Client: What is the target, and where does the binder sit?

Consultant: It is a bacterial protein of the nucleotidyltransferase family, or possibly one domain of it. The binder, a nanobody, covers a site made of helices, strands and loops.

Client: Here is the target sequence: MKTNHIKVKLPKQKIADFCRRHHIRKLAVFGSALREDFRPDSDLDVLVEFEPGRTPGLAFFGMEQELSELLGRKVDLNTPQFLSSYFRDQVLAEAEVQYAEP

And the starting nanobody: QVQLVESGGGLVQAGGSLRLSCAASGNVRIIRAAGWYRQTPGSQRELVATIIWDDDNPAGNTNYVDSVKGRFTISGDNAKNTVYLQMSSLKPEDTAVYYCNLKLAYDPDAERTRYWGQGTQVTVSS

Co-folded model of the target and the binder:
């Protein structure tokens, strides 16, 4: 279910271009960017799901920096497996999708 | 809070070996990924090795840049919250400050999930 809780404006076209270059099928925002206490210096919690068979390898570490530069804000990049199993289902349910492959 | 300390650097002759350690202390949660970077003066830090743990790869899925493949091995010991870089067949061009970077599992109460160490110097003489 989509909600309008995101507290920051994101450049959708730049995100789509980034996702296509990195074989990302879905990119979403979660965490503090969905809450009232989000600050100008807050990290942006980003969740990505890759196309099947596209493990990131070395590229994962570079993607976080690249996306941070693209958005002008420090990004905390995650996949579903990087989420604590205790919080995983909640995070996946509340995340606000910014890009999805058709 | 989490603090990372690298150790194991030093001076070694070409062809020699060193083992770097990156120990995490404090409120350490599950480590999901780690990377070793290196930096020479006047350059940006460059990634050299990564390890990523997930349910399909409990021992860790490793990746290396071409210049260190077959010579460097990244590994981790979850019981000690420590990541290692075993360096063999060292060359003068491996001379750099080496930094570890850890990515911890997301927790809504934690301020961040990515941490850097202070660096350890590796010097390889001819």
């Amino acid at each position: 279910m989509k909600t309008n809780h995101i507290k920051v404006k994101l450049p959708k076209q730049k995100i789509a271009d980034f996702c296509r270059r990195h074989h990302i099928r879905k990119l979403a925002v979660f965490g503090s960017a969905l809450r009232e206490d989000f600050r100008p210096d807050s990290d942006l919690d980003v969740l990505v799901e890759f196309e099947p068979g596209r493990t990131p390898g070395l590229a994962f570490f570079g993607m976080e920096q690249e996306l941070s530069e693209l958005l002008g804000r420090k990004v905390d990049l995650n996949t579903p497996q990087f989420l604590s199993s205790y919080f995983r289902d909640q995070v996946l349910a509340e995340a606000e999708v910014q890009y999805a492959e058709p | 809070q989490v603090q990372l300390v690298e150790s194991g650097g030093g001076l070694v002759q070409a062809g020699g070996s060193l083992r770097l350690s990156c120990a995490a202390s404090g409120n350490v949660r599950i480590i999901r990924a780690a990377g070793w970077y290196r930096q020479t003066p006047g350059s940006q830090r460059e990634l050299v090795a990564t390890i990523i743990w997930d349910d399909d790869n409990p021992a860790g899925n490793t990746n290396y840049v071409d210049s260190v493949k077959g010579r460097f091995t990244i590994s981790g010991d979850n019981a000690k919250n420590t990541v290692y870089l075993q360096m063999s067949s060292l060359k003068p061009e491996d001379t750099a400050v080496y930094y570890c970077n850890l990515k911890l599992a997301y927790d809504p109460d934690a301020e961040r999930t990515r941490y850097w160490g202070q660096g350890t110097q590796v010097t390889v003489s001819s």

Consultant: Numbering runs sequentially along each chain, without an antibody scheme. The target's site includes a hydrophobic patch of Leu58, Phe60, Phe61 and Phe82, and the acidic residues Asp45, Glu64 and Asp76. All structures and binding effects here are model predictions, so experiments might show something different.

Client: Mutations are always in the binder, and each trial is compared with the working design, the best so far. The first is A105D + D107G in CDR3, where Ala105 rests on the target's Ser84 and Asp107 on its Phe87.

Consultant: Predicted binding is about the same, so the starting design stays. Asp105 still meets Ser84, while Gly107 only grazes Phe87, suggesting that the side chain at 107 contributes little.

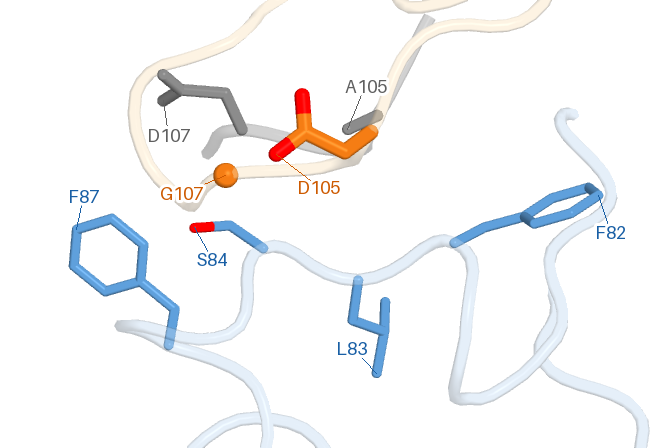
A105D + D107G near the target's Ser84 and Phe87, with old side chains gray, new ones orange and target residues blue. Here and below, any dashes link polar atoms that lie close in one sampled model; a bond that most other predictions lack is treated as absent in the text.

Client: What about I52P + Y106F? Ile52 in CDR2 contacts the target's Phe82. Tyr106 in CDR3 lies against Phe30, Leu83 and Val91, with a backbone hydrogen bond to Phe82.

Consultant: The modelled interaction gets much weaker. Pro52 has no stable contact, and Phe106 keeps the packing but loses the hydrogen bond. Loosening the hold on Phe82 from both loops may be the cause, though either mutation could dominate.

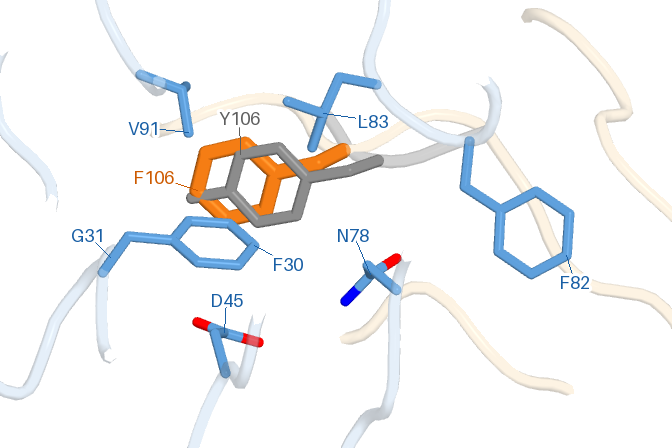
Y106F beside the target's Phe30, Phe82, Leu83 and Val91.

Client: Next is T50M + D54H in CDR2. Thr50 touches the target's Leu58 and Phe61, and Asp54 its Gln81.

Consultant: The pair is predicted to be harmless, with no gain to carry forward. Met50 trades Phe61 for Gly57 and His54 stays on Gln81, apparently an even exchange.

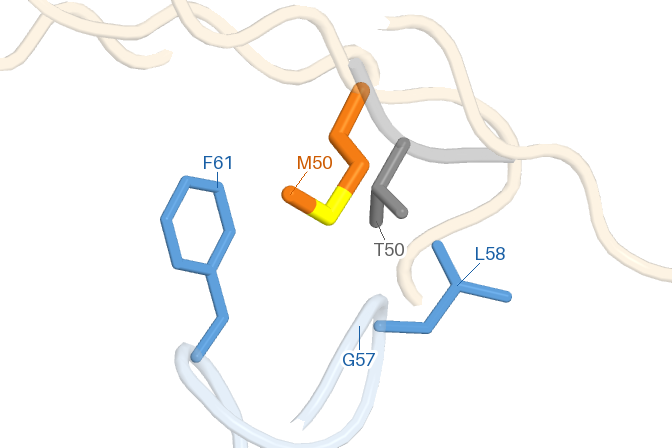
T50M with the target's Gly57, Leu58 and Phe61.

Client: And Y106K + D107S? Tyr106 sits against the target's Phe30, Leu83 and Val91, and Asp107 against Phe87.

Consultant: Predicted binding is stronger, and this becomes the working design. Lys106 forms salt bridges with the target's Asp45 and Asp76, still packs against Phe30 and Leu83, and makes backbone hydrogen bonds with Phe82 and Ser84. Ser107 makes little contact. Lysine probably fits because its carbon chain lies along hydrophobic residues while its charged tip reaches the acids, although the two mutations are not separated.

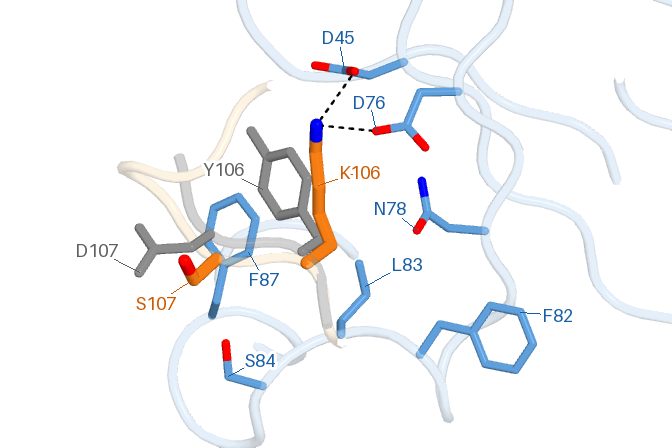
Y106K + D107S among the target's Asp45, Asp76, Phe82, Ser84 and Phe87.

Client: Then comes D54A + R114L. Asp54 touches the target's Gln81, and Arg114 in CDR3 forms a salt bridge with its Glu64.

Consultant: The modelled interaction hardly changes, and neither is kept. Ala54 has no lasting contact, while Leu114 settles on the target's Phe61. Hydrophobic packing may make up for the lost salt bridge.

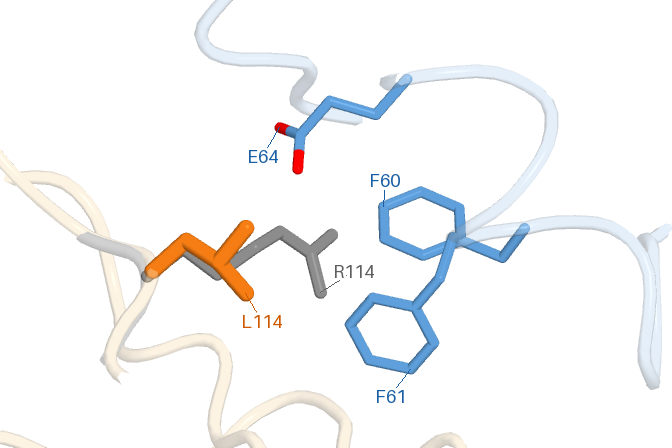
R114L near the target's Phe60, Phe61 and Glu64.

Client: How does T50N + K106L fare? Thr50 lies on the target's Leu58 and Phe61, and Lys106 pairs with its Asp45 and Asp76.

Consultant: It is predicted to be very harmful. Asn50 keeps its packing and adds a hydrogen bond to the target's Gly57 backbone. Leu106 retains hydrophobic contacts but loses both salt bridges and the backbone bond to Phe82, which makes it the likelier culprit.

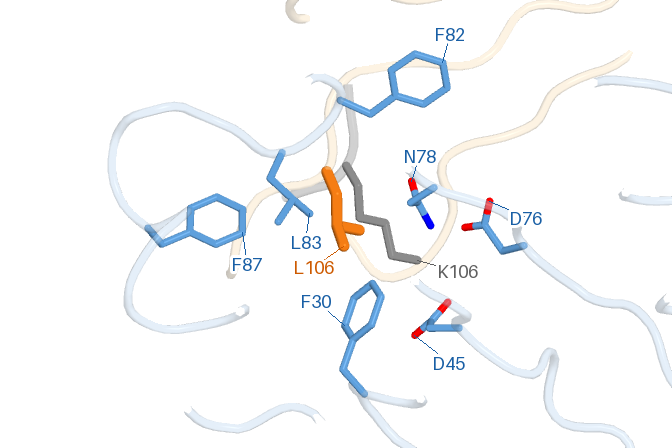
K106L beside the target's Phe30, Asp45, Asp76 and Leu83.

Client: What of R114W alone, replacing the arginine paired with the target's Glu64?

Consultant: Predicted binding stays about level, so the working design stands. Trp114 covers the target's Phe60 and Phe61 and hydrogen-bonds to Glu64, but the binder's Lys103 also loses its salt bridge there. Gains and losses seem to cancel.

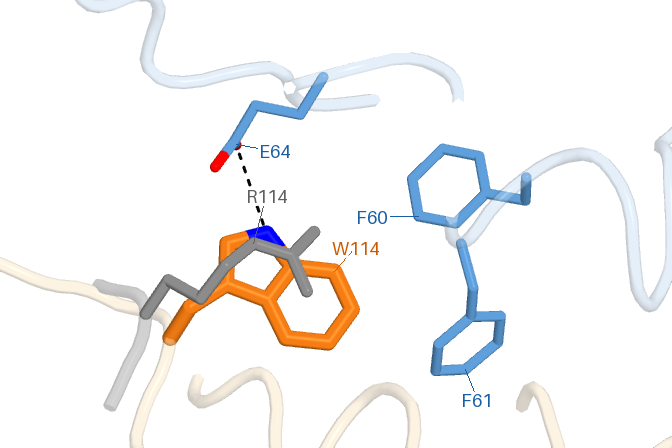
R114W with the target's Phe60, Phe61 and Glu64.

Client: Now K106Y + P108E in CDR3. Lys106 bridges the target's Asp45 and Asp76, and Pro108 leans on its Phe87.

Consultant: The modelled interaction gets weaker. Tyr106 holds only the target's Phe30, and Glu108 leaves Phe87, just brushing Arg35. Losing the charge pairs and the proline's packing could both contribute.

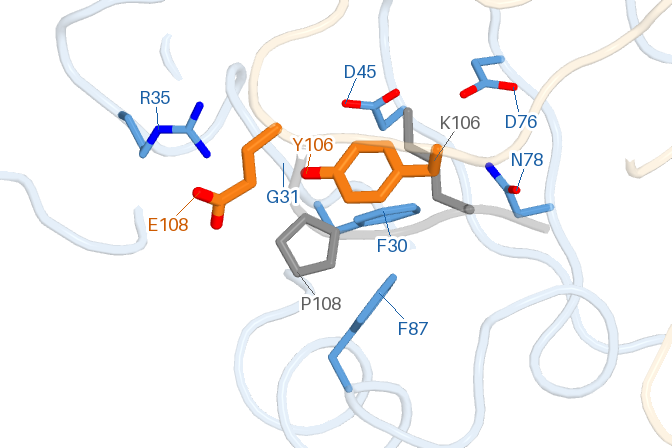
K106Y + P108E near the target's Phe30, Arg35, Asp45, Asp76 and Phe87.

Client: What does D54Y do? Asp54 contacts only the target's Gln81.

Consultant: It is predicted to be helpful and joins the working design. Tyr54 reaches the target's Phe50, Thr55, Pro56 and Thr79, and hydrogen-bonds to the Pro56 backbone. The binder's Arg32 and Asp56 now engage Gln81. The large ring probably covers surface that aspartate, histidine and alanine cannot reach.

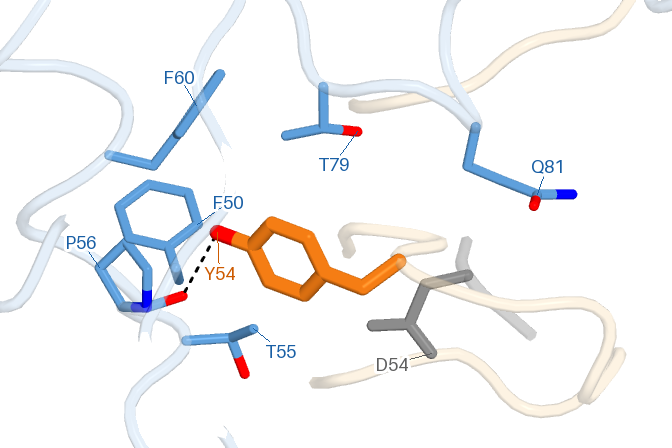
D54Y among the target's Phe50, Thr55, Pro56, Thr79 and Gln81.

Client: Consider D55E + K103R. Asp55 in CDR2 skims the target's Gln81. Lys103 in CDR3 pairs with Glu64 and Asp76, hydrogen-bonds to the Leu77 backbone and touches Phe82.

Consultant: Predicted binding is weaker. Arg103 keeps those contacts and adds a hydrogen bond to the target's Asn78, and Glu55 lies against Gln81. However, the binder's Asp56 and Thr113 lose their hydrogen bonds to Gln81 and Asp76. The larger side chains may disturb their neighbours, but the contacts give no clear explanation.

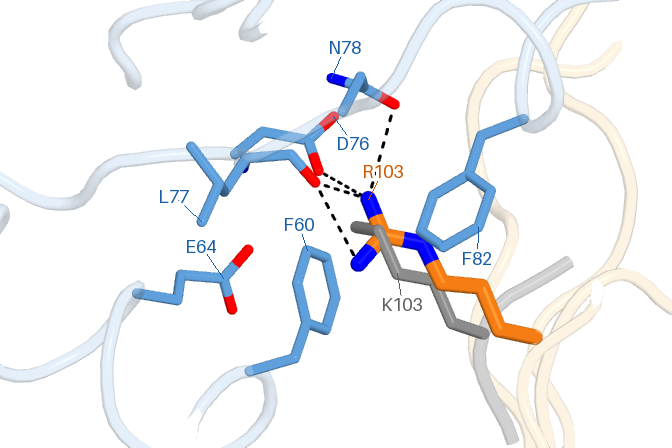
K103R with the target's Glu64, Asp76, Leu77, Asn78 and Phe82.

Client: And Y54S + D55Y? Tyr54 lies across the target's Phe50, Thr55, Pro56 and Thr79, while Asp55 hardly meets Gln81.

Consultant: This is predicted to be harmful. Both new residues merely graze the target's Gln81, and Tyr55 also Arg88. A ring one position along does not appear to replace the packing at 54.

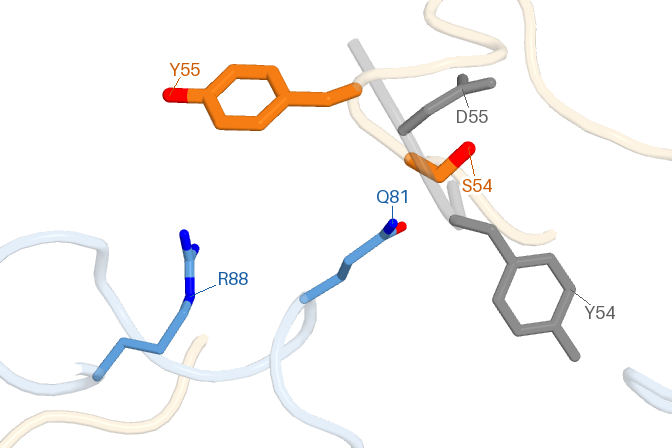
Y54S + D55Y near the target's Gln81 and Arg88, with the old binder laid onto the new pose.

Client: Next, Y54W + R114W. Tyr54 has that same patch and its bond to the target's Pro56, and Arg114 touches Phe61 and pairs with Glu64.

Consultant: The modelled interaction gets stronger, and both enter the working design. Trp54 gives up the hydrogen bond but extends its packing to the target's Phe60 and Phe82. Trp114 lies on Phe60 and Phe61 and hydrogen-bonds to Glu64. Since R114W alone is neutral in an earlier design, Trp54 plausibly contributes more, though the two may cooperate around Phe60.

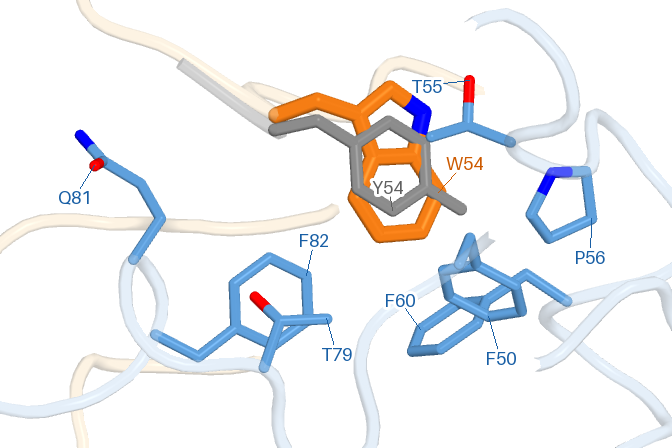
Y54W against the target's Phe50, Pro56, Phe60, Thr79 and Phe82.

Client: What happens with R32I + W53M? Arg32 in CDR1 contacts the target's Gln81 and Phe82, which Trp53 in CDR2 only brushes.

Consultant: Predicted binding is far weaker. Ile32 keeps only Phe82, Met53 has no consistent contact, and the binder's Leu47, Asp56 and Asn63 each lose one. The original pair may help shape the loops, but their roles cannot be told apart.

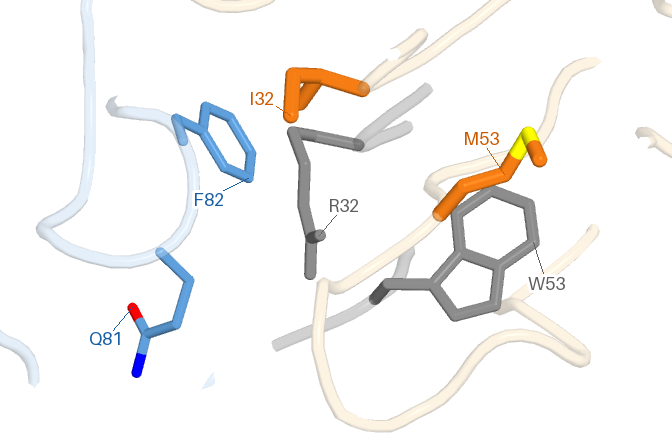
R32I + W53M beside the target's Gln81 and Phe82.

Client: Then K106I + P108M. Lys106 pairs with the target's Asp45 and Asp76, and Pro108 rests on its Tyr86 and Phe87.

Consultant: The modelled interaction weakens sharply. Ile106 keeps the backbone-to-backbone bonds and some packing, and Met108 touches the target's Phe87 and Val91. Both salt bridges at 106 vanish, as does the one from the binder's Lys103 to Glu64, so lost charge pairing is a likely cause.

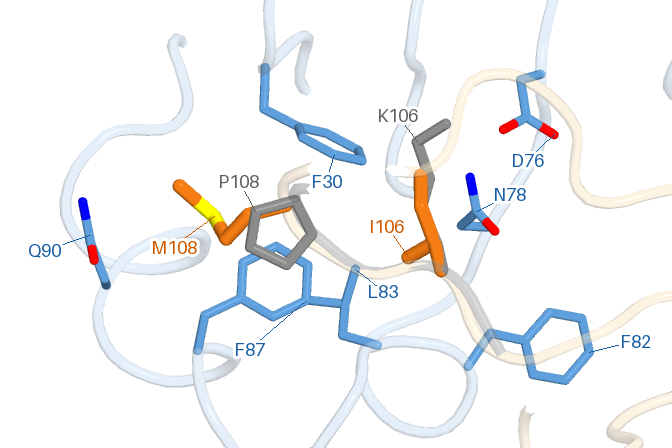
K106I + P108M near the target's Phe30, Asp76, Leu83 and Phe87.

Client: How about G35I + D56T? Gly35 in CDR1 scarcely reaches the target's Phe61, and Asp56 in CDR2 hydrogen-bonds to its Gln81.

Consultant: Together they are predicted to be very harmful. Ile35 meets Phe61, but the binder's Leu47 comes off that ring and Trp114 comes off the target's Phe60. Thr56 loses the hydrogen bond. Crowding at 35, the missing bond, or both may be responsible.

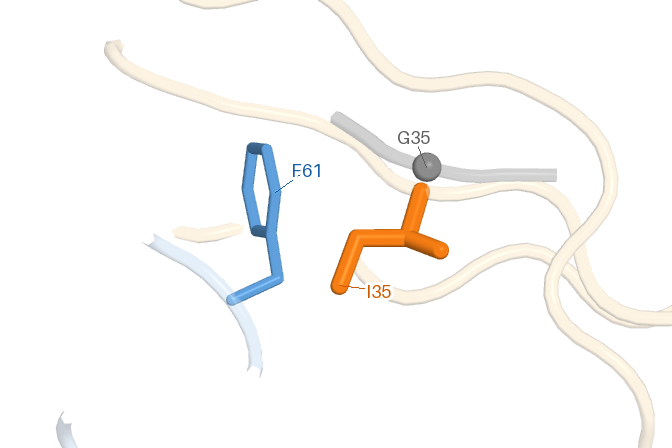
G35I next to the target's Phe61.

Client: And D56E alone, at the aspartate bonded to the target's Gln81?

Consultant: It is predicted to be harmless but no improvement, so it is not kept. Glu56 makes the same hydrogen bond, suggesting that either acid serves, although the binder's Lys103 loses its salt bridge with the target's Glu64.

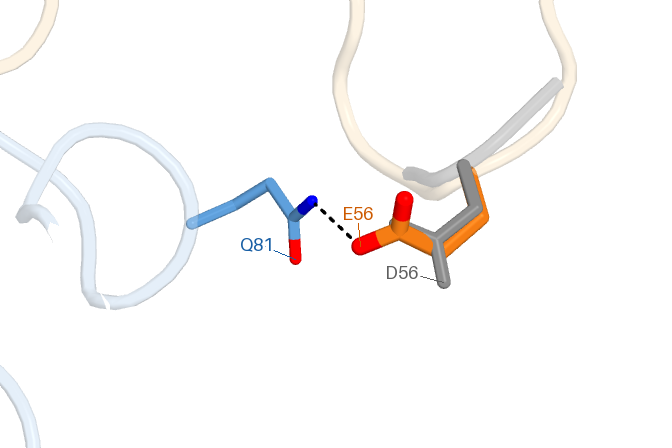
D56E with the target's Gln81.

Client: What about D55Q + K106F? Asp55 lightly touches the target's Gln81, and Lys106 bridges its Asp45 and Asp76.

Consultant: Predicted binding is weaker. Gln55 stays peripheral, and Phe106 retains the backbone bonds and packing on the target's Phe30 and Leu83. The missing salt bridges again look like the reason.

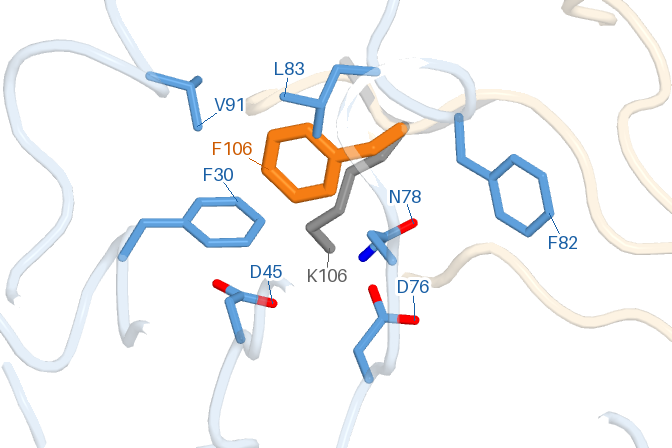
K106F among the target's Phe30, Asp45, Asp76 and Leu83.

Client: Which design comes out best overall?

Consultant: The one carrying D54W + Y106K + D107S + R114W. Its predicted binding is much stronger than at the start, and its interface is modelled with confidence.

Its sequence is: QVQLVESGGGLVQAGGSLRLSCAASGNVRIIRAAGWYRQTPGSQRELVATIIWWDDNPAGNTNYVDSVKGRFTISGDNAKNTVYLQMSSLKPEDTAVYYCNLKLAKSPDAERTWYWGQGTQVTVSS

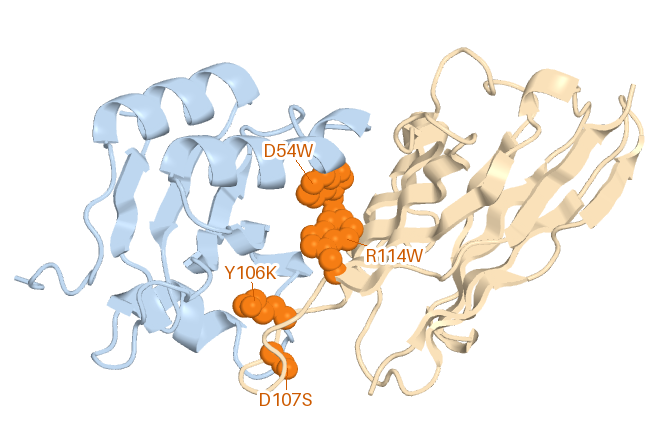
The final complex, with the target pale blue, the binder pale orange and side chains that differ from the start as orange spheres.

Client: So what does this target want from a binder?

Consultant: The predictions favor positive charge at its acidic residues and broad packing on its aromatic ones. In the binder, that means lysine at 106, reaching the target's Asp45 and Asp76, beside Lys103, which pairs with Glu64 and Asp76. Position 54 favors a large aromatic ring, tyrosine or tryptophan, over the target's Phe50, Pro56 and Thr79. The binder's Leu47, Thr50 and Ile52 cover the hydrophobic patch, and either acid at 56 can bond to the target's Gln81. Position 114 tolerates arginine, leucine or tryptophan, and 107 seems undemanding.

The predictions disfavor uncharged replacements for Lys106 and moving the ring from 54 to 55. Proline at 52, bulk at 35, arginine at 103 and replacing Arg32, Trp53 or Pro108 also call for caution, though each appears only alongside another mutation.